The target, the iron-sulfur cluster assembly protein HesB from Gammaproteobacteria: MSKHQTQLSLLQDDIRSRYDSLSKRLKQVAQYILDNSNSVAFDTVASIAQHADVPPSTLIRFANAFGFSGFNEMKQVFRQHLMEETVSYTERARLFRQKNADEGEPTRKSRVKF

The starting binder, an antibody Fv: VH: QVQLQESGPGLVKPSETLSLTCTVSGFSASSFNWHWVRQAPGKGLEWLGVINFDGATTYNTPFTSRLTISVDTSKNQFSLKLSSVTAADTAVYYCARSGFLALEHWGQGTLVTVSS VL: EIVLTQSPDFQSVTPKEKVTITCRASQSVNIPLHWYQQKPDQSPKLLIKHADTLVSGIPSRFSGSGSGTDFTLTINSLEAEDAATYYCQQSYSSTWTFGQGTKLEIK

Folding the sequences together gives this model.
């Protein structure tokens, strides 16, 4: 049964397929990004560079190699995926609360972090 | 913004080699993936090939024996050479940069006519 | 090679009408299927990427849908400036291909 592809899964597959051709520092970025997709969506460029143990300019070169004009554009692929997951989770939680909790804790407005 | 400019001879004789250069502004030619696409007069778009940031090339099947794409990092250019041309190779030639799997930036195109 | 077949080849359309162009792939291309607009004597311009993602700056009357083998470009309220040739293109395989094009003209 085929899995529905997303832009994030396509990007991750592209990174995996080209991994062996990347320089050492680009491999560090690739490994961090593949292992920490939620962190990539939320964290600053500076924090991501620090955790991947690369200069911030290496993140820019990584993004360019995969077709993005900069790392912030690449992050939008991760943010969009997380937004889609959070909407689905929120809708399921709303339906659950609707069915099971009349007097329970009122639903608090929650903000999806990008 | 990204600026791509094709240059080269507008007329090439049959059996000779068509040679074009794309000059890149705003970005390093060694950092992205660079494509050539052509369009015969009155016809559709035809993808020719790509050179990736690491120098790897992929050519469309009909062109594997005749096409070479290369990068000159010192001039910030990438190039197309198409050998043994015929009238069927008359087309507007575009250079382009891909974004994430799509052709996001295009040169203005240059007409190359193959004629005696 | 993945062949992309567009329908129709040509359509004469009236402003304000809805226009639908289809692209069928000879085998699954998943979602990296893109749509371009080309006006006479101009370079192609990317409209839709990855089947349904509208490119920044493109009017919202353009939309895309589909996955796998069947894809659709829709112009919901055609404007005179939309007269152009439209191409689909896949980048799922290592060899990229375009559809043959669909020419739209204003009646």

The site was mostly helical, combining a hydrophobic surface around L10, L11 and the loop residue F68 with polar neighbours such as Q7, S21 and N64. In the starting model, CDR-H3 covered the hydrophobic surface, CDR-H1 lay against N64 and A65, CDR-H2 reached S21 and L22, and the light chain followed the stretch from Q5 to L10.

Antibody residues carry H: or L: for the heavy or light chain, target residues have no prefix, and numbering is sequential along each chain. All structures and outcomes here were computed, with no binding measurements behind them. Each candidate was compared with the baseline, the best design up to that point.

## Candidate 1: H:98 and L:32

H:S98->Q + L:P32->F was predicted to diminish binding sharply. H:S98 in CDR-H3 had only grazed G67, while L:P32 in CDR-L1 had rested against L10. Both replacements added bulk, so crowding was plausible, but the variant could not be placed reliably on the target and the cause stayed uncertain.

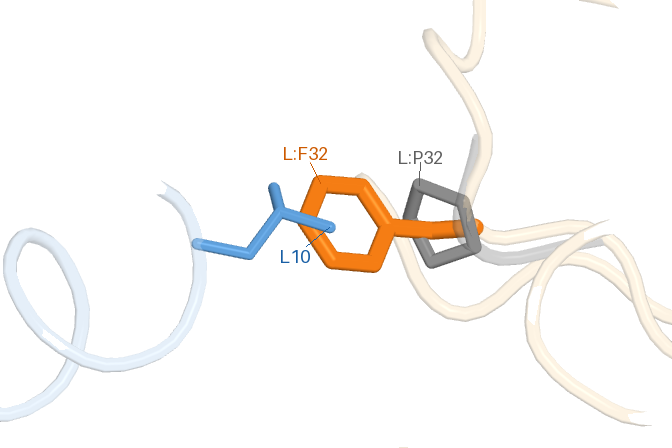
L:P32->F near L10, with the variant laid onto the earlier design's pose, the old side chain in gray, the new one in orange and the target in blue. Throughout, dashed lines are the polar contacts of just the one model drawn; the text counts only contacts that most of the models share.

## Candidate 2: H:33 and H:100

H:N33->I + H:F100->S was expected to reduce affinity greatly. H:N33 had hydrogen-bonded to the backbone of A65, and H:F100 had nestled among L10, L11 and F68. No dependable complex emerged. An isoleucine side chain cannot make that bond, and serine offers little hydrophobic surface, so either loss could have mattered.

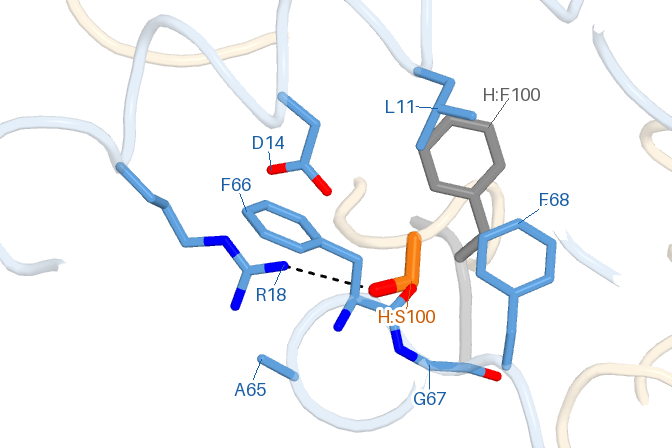
H:F100->S with target residues including L11, F66 and F68.

## Candidate 3: H:31 and H:33

For H:S31->D + H:N33->P, the prediction was diminished binding. H:S31 in CDR-H1 had made only glancing contact with N64 and A65. Proline removed the H:N33 amide that bonded to A65 and may have distorted the loop, although the modelled arrangement was too uncertain to confirm this.

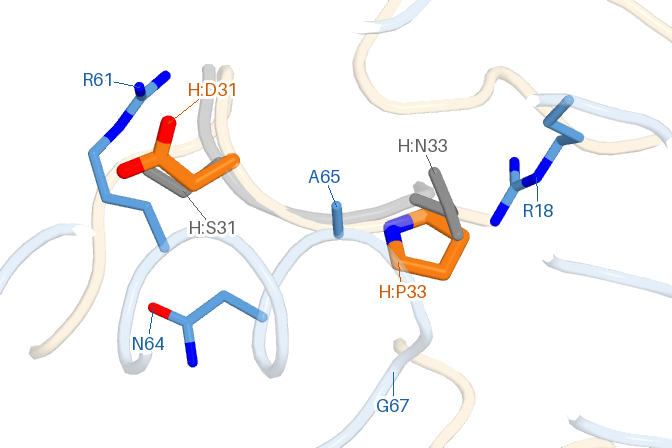
H:S31->D + H:N33->P near R61, N64 and A65.

## Candidate 4: H:31 and L:55

H:S31->D + L:V55->Q left predicted affinity about the same. Unlike the serine, H:D31 formed a salt bridge with R61 and a backbone-to-backbone hydrogen bond with A65. L:55, in CDR-L2, had no lasting target contact in either form. The new bonds may have done little more than repay the cost of displacing water. The starting design remained the baseline.

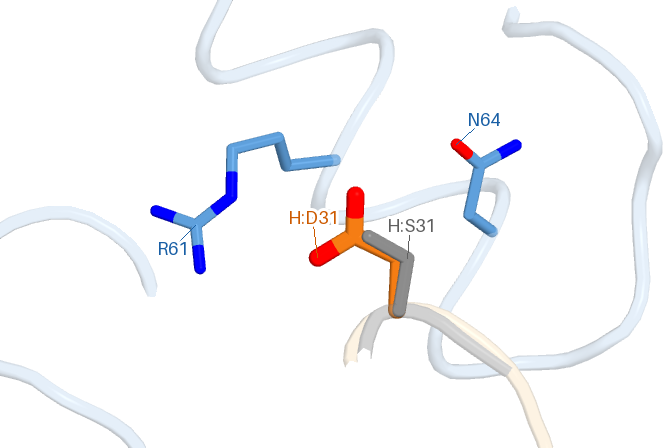
H:S31->D beside R61 and N64.

## Candidate 5: H:27 and H:100

H:F27->Y + H:F100->Y was predicted to diminish binding severely. H:F27 in CDR-H1 had made no persistent contact, whereas H:F100 had sat against L10, L11 and F68. Burying a hydroxyl among those nonpolar groups could be costly, but with no trustworthy structure, an effect of H:Y27 on loop shape was also possible.

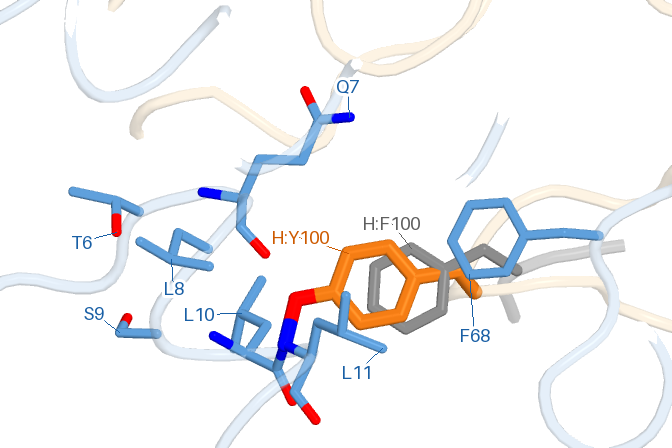
H:F100->Y with target residues including Q7, L10, L11 and F68.

## Candidate 6: H:31 and H:99

With H:S31->R + H:G99->A, expected affinity was much reduced. H:S31 had skimmed N64 and A65, and H:G99 had skimmed F66 and G67. The variant found no convincing position. Arginine might have been repelled by nearby R61, or alanine might have disturbed a CDR-H3 shape that relied on glycine's small size and flexibility.

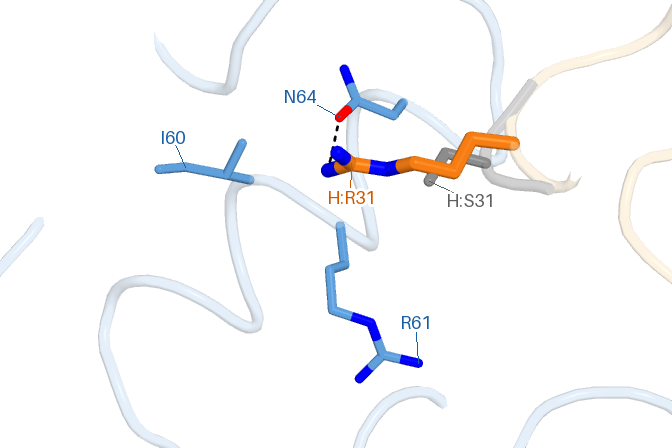
H:S31->R near I60, R61 and N64.

## Candidate 7: H:31 and H:101

H:S31->D + H:L101->R was predicted to boost binding greatly. H:L101 in CDR-H3 had lacked any steady partner, but H:R101 lay against L10 and formed a salt bridge with D14. Arginine suits such a border, with a hydrocarbon stem for the leucine and a charged tip for the acid. H:D31 again bonded to A65 through its backbone, while L:I31 lost contact with L10.

Since H:D31 had brought no evident gain in candidate 4, the arginine was the likelier source. Both replacements entered the baseline.

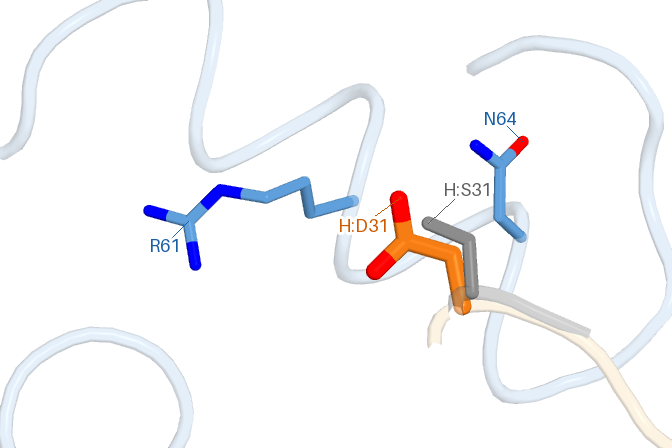
H:S31->D shown with R61 and N64.

## Candidate 8: H:98 and H:100

H:S98->L + H:F100->L was expected to reduce affinity steeply. In the new baseline, H:F100 touched Q7, L10, L11 and F68, and H:S98 just reached G67. The variant's binding geometry was unresolved. Leucine may have been a poor substitute for the flat ring at H:100, too large at H:98, or both.

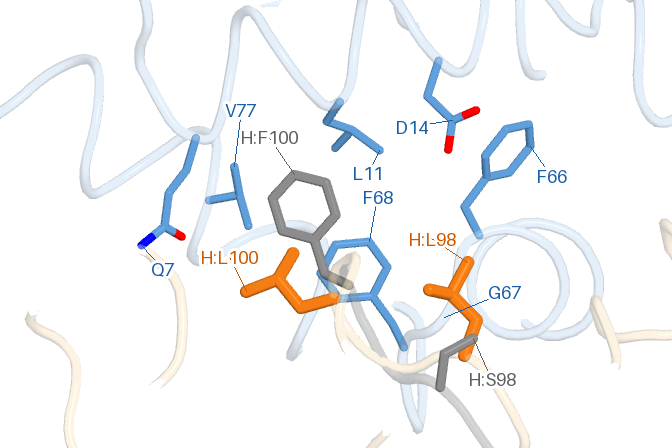
H:S98->L + H:F100->L near L11, G67 and F68.

## Candidate 9: H:100 and L:31

Predicted binding for H:F100->V + L:I31->Q was greatly diminished. Valine probably could not span the surface from Q7 to F68 that the ring had covered. Glutamine also put a polar group where L:I31 had leaned on T6 and Q7. No credible complex was available to clarify either effect.

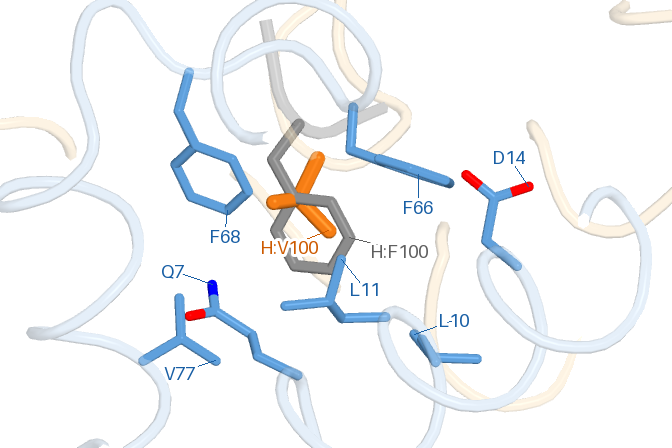
H:F100->V with L10, L11 and F68 among the surrounding target residues.

## Candidate 10: H:31 and L:30

H:D31->E + L:N30->G was expected to leave affinity essentially unchanged. H:E31 hydrogen-bonded to N64 in place of the earlier backbone bond to A65. Glycine gave up most of L:N30's contact with Q5, but neighbouring L:I31 gained both contact and a backbone hydrogen bond there. These exchanges appeared to balance, and the baseline was kept.

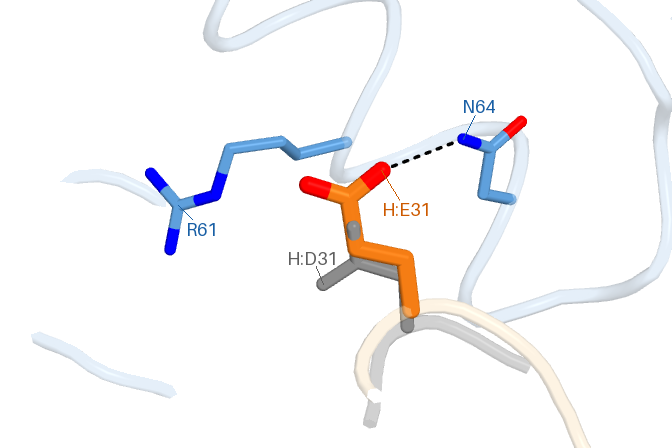
H:D31->E beside R61 and N64.

## Candidate 11: H:100 and L:50

H:F100->M + L:H50->Q was predicted to diminish binding heavily. It removed the phenyl ring from the hydrophobic patch and the histidine ring from beside Q7. The more flexible replacements may have fitted those surfaces less snugly, though the model could not settle where this antibody sat.

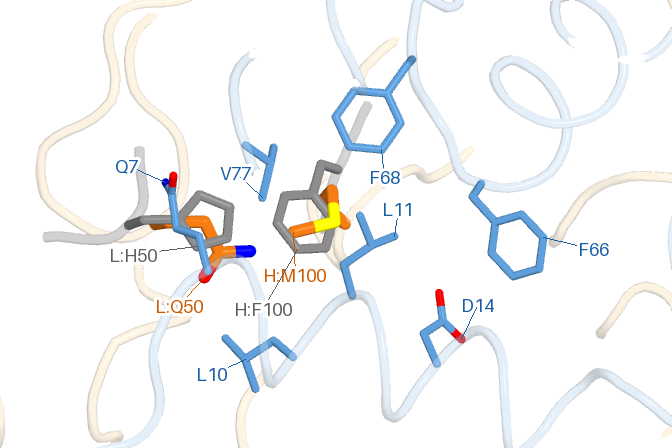
H:F100->M + L:H50->Q near Q7, L10, L11 and F68.

## Candidate 12: H:52 and H:53

The CDR-H2 pair H:N52->T + H:F53->H was expected to reduce affinity by a wide margin. H:N52 had rested against R18, which threonine hardly reached. H:F53 had contacted R18, L22 and A65, whereas histidine kept A65, hydrogen-bonded to R18 and lost L22. The added bond apparently could not make up for looser packing.

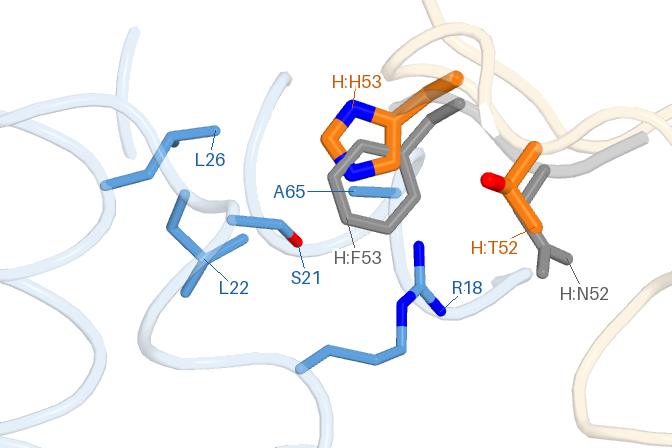
H:N52->T + H:F53->H near R18, L22 and A65.

## Candidate 13: H:32 and H:52

H:F32->I + H:N52->D sharply diminished predicted binding. Isoleucine preserved the contact with N64, but H:D52 no longer engaged R18 despite its complementary charge, and H:N33 lost its bond to A65. Meanwhile, H:R97 gained a hydrogen bond to the G67 backbone, and L:I31 met Q5 and L10. This suggested a shifted interface in which the losses outweighed the gains.

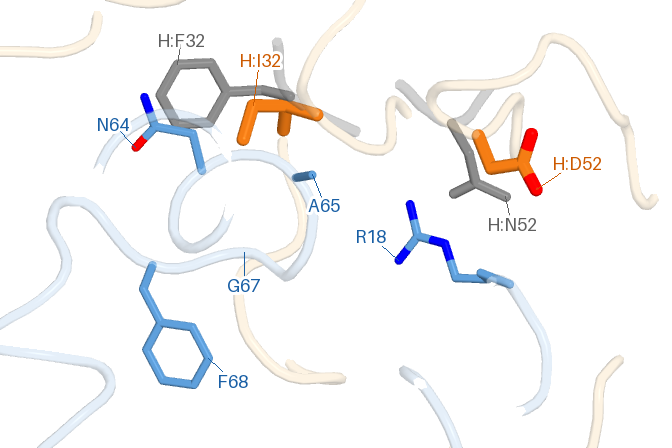
H:F32->I + H:N52->D near R18, N64, A65 and G67.

## Candidate 14: H:54 and H:99

H:D54->Q + H:G99->I was expected to reduce affinity drastically. H:D54 had formed a salt bridge with R18 and sat against S21, hydrogen-bonding to it. Glutamine removed the charge, while isoleucine added a branched side chain close to F66 and G67. Either could explain why no well-defined complex was obtained.

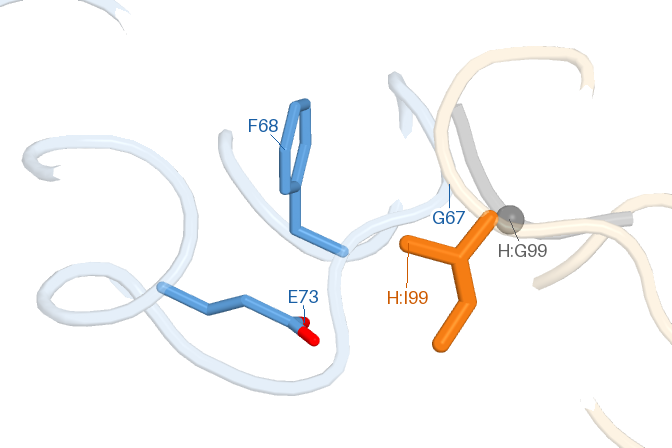
H:G99->I with G67, F68 and E73.

## Candidate 15: H:52 and H:56

H:N52->Y + H:A56->G was expected to enhance affinity. Tyrosine lay against R18 as asparagine had, and H:56 remained at the fringe of that residue, so the contacts alone did not explain the gain. An aromatic face may have offered arginine a broader surface, or glycine may have relaxed CDR-H2. Both replacements were carried forward.

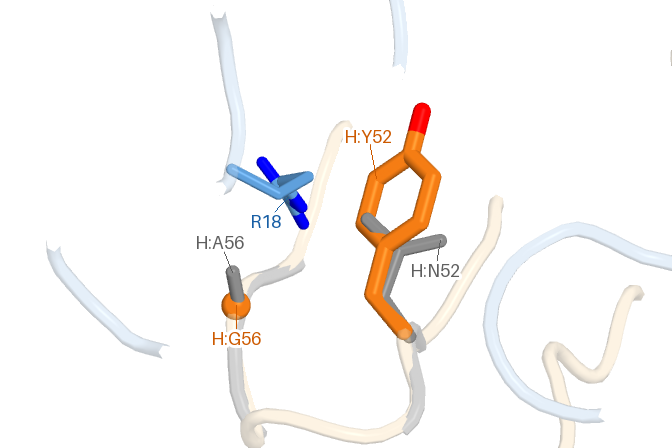
H:N52->Y + H:A56->G beside R18.

## Candidate 16: H:32 and L:50

H:F32->N + L:H50->S made little difference to predicted binding. Asparagine largely let go of N64, but H:F27 picked up that contact. L:S50 traded histidine's packing against Q7 for a hydrogen bond and added a backbone hydrogen bond with K3, while H:F100 lost touch with Q7. The changes seemed to cancel, and neither replacement was retained.

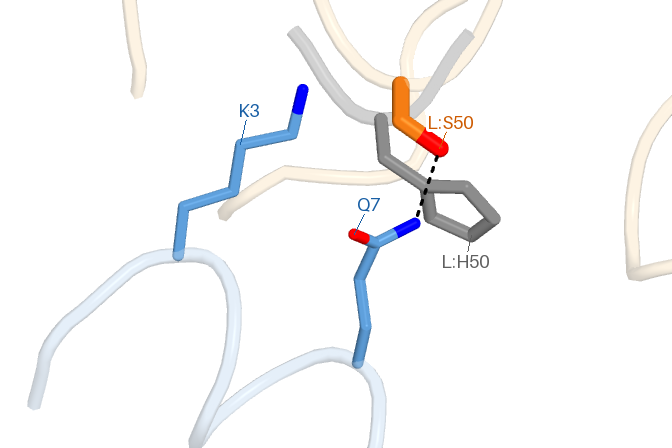
L:H50->S with K3 and Q7.

## Candidate 17: L:30 and L:53

L:N30->T + L:T53->E was predicted to boost binding. In CDR-L2, L:E53 kept threonine's hydrogen bond to Q7 and also lay alongside K3, forming a salt bridge. L:T30 lost the hydrogen bond to Q5 and only brushed T6 and L10. Elsewhere, L:Y92 gained contact with L10 and H:F100 lost it with Q7. Pairing an acid with K3 was a plausible source of the gain, though neither replacement was tried alone. Both joined the baseline.

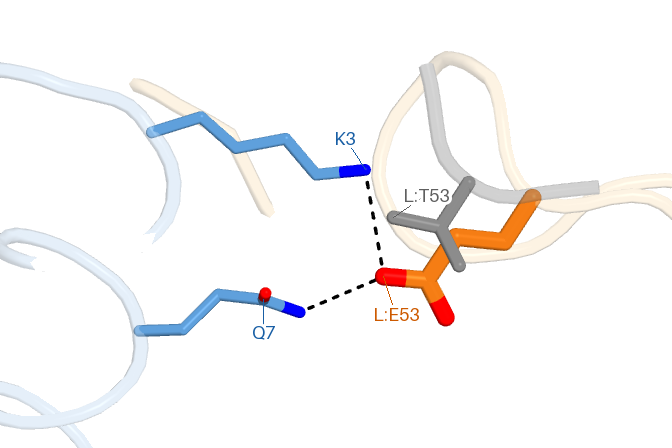
L:T53->E with K3 and Q7.

## The resulting design

Candidate 17 was the best design overall: VH: QVQLQESGPGLVKPSETLSLTCTVSGFSASDFNWHWVRQAPGKGLEWLGVIYFDGGTTYNTPFTSRLTISVDTSKNQFSLKLSSVTAADTAVYYCARSGFRALEHWGQGTLVTVSS VL: EIVLTQSPDFQSVTPKEKVTITCRASQSVTIPLHWYQQKPDQSPKLLIKHADELVSGIPSRFSGSGSGTDFTLTINSLEAEDAATYYCQQSYSSTWTFGQGTKLEIK

It carried H:S31->D + H:N52->Y + H:A56->G + H:L101->R + L:N30->T + L:T53->E. Together, these replacements were expected to enhance affinity greatly over the start, and the interface was modelled with confidence.

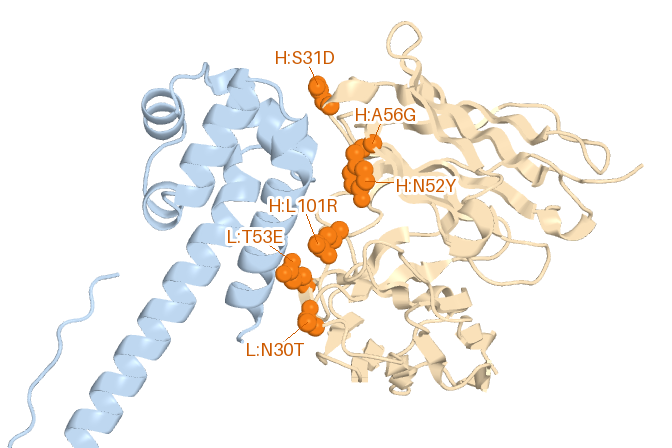
The whole final complex, with the target in pale blue, the binder in pale orange and side chains that differ from the start as orange spheres.

## What this target wants from a binder

The predictions favored phenylalanine at H:100, set against L10, L11 and F68. Every candidate with serine, tyrosine, leucine, valine or methionine there fared far worse. Each also carried a second replacement, so the evidence lay in the repeated pattern. L:P32 and L:Y92 added further cover for L10.

Around that core, the preferred design matched the target's charges, with arginine at H:101 for D14, aspartate at H:54 for R18, and the acids L:D52 and L:E53 for K3. Beside R18, it used the aromatic rings of H:Y52 and H:F53, the latter also reaching L22, A65 and F66. H:N33 supplied a hydrogen bond to the A65 backbone.

H:31, H:32, L:30 and L:50 tolerated some variation, often alongside new contacts nearby. The predictions argued for caution with added bulk at H:98, H:99 or L:32, arginine at H:31, threonine or aspartate at H:52, and loss of H:N33, H:F53 or H:D54. Above all, they favored preserving the H:F100 ring and the small residues preceding it while matching the charges around the edge of the site.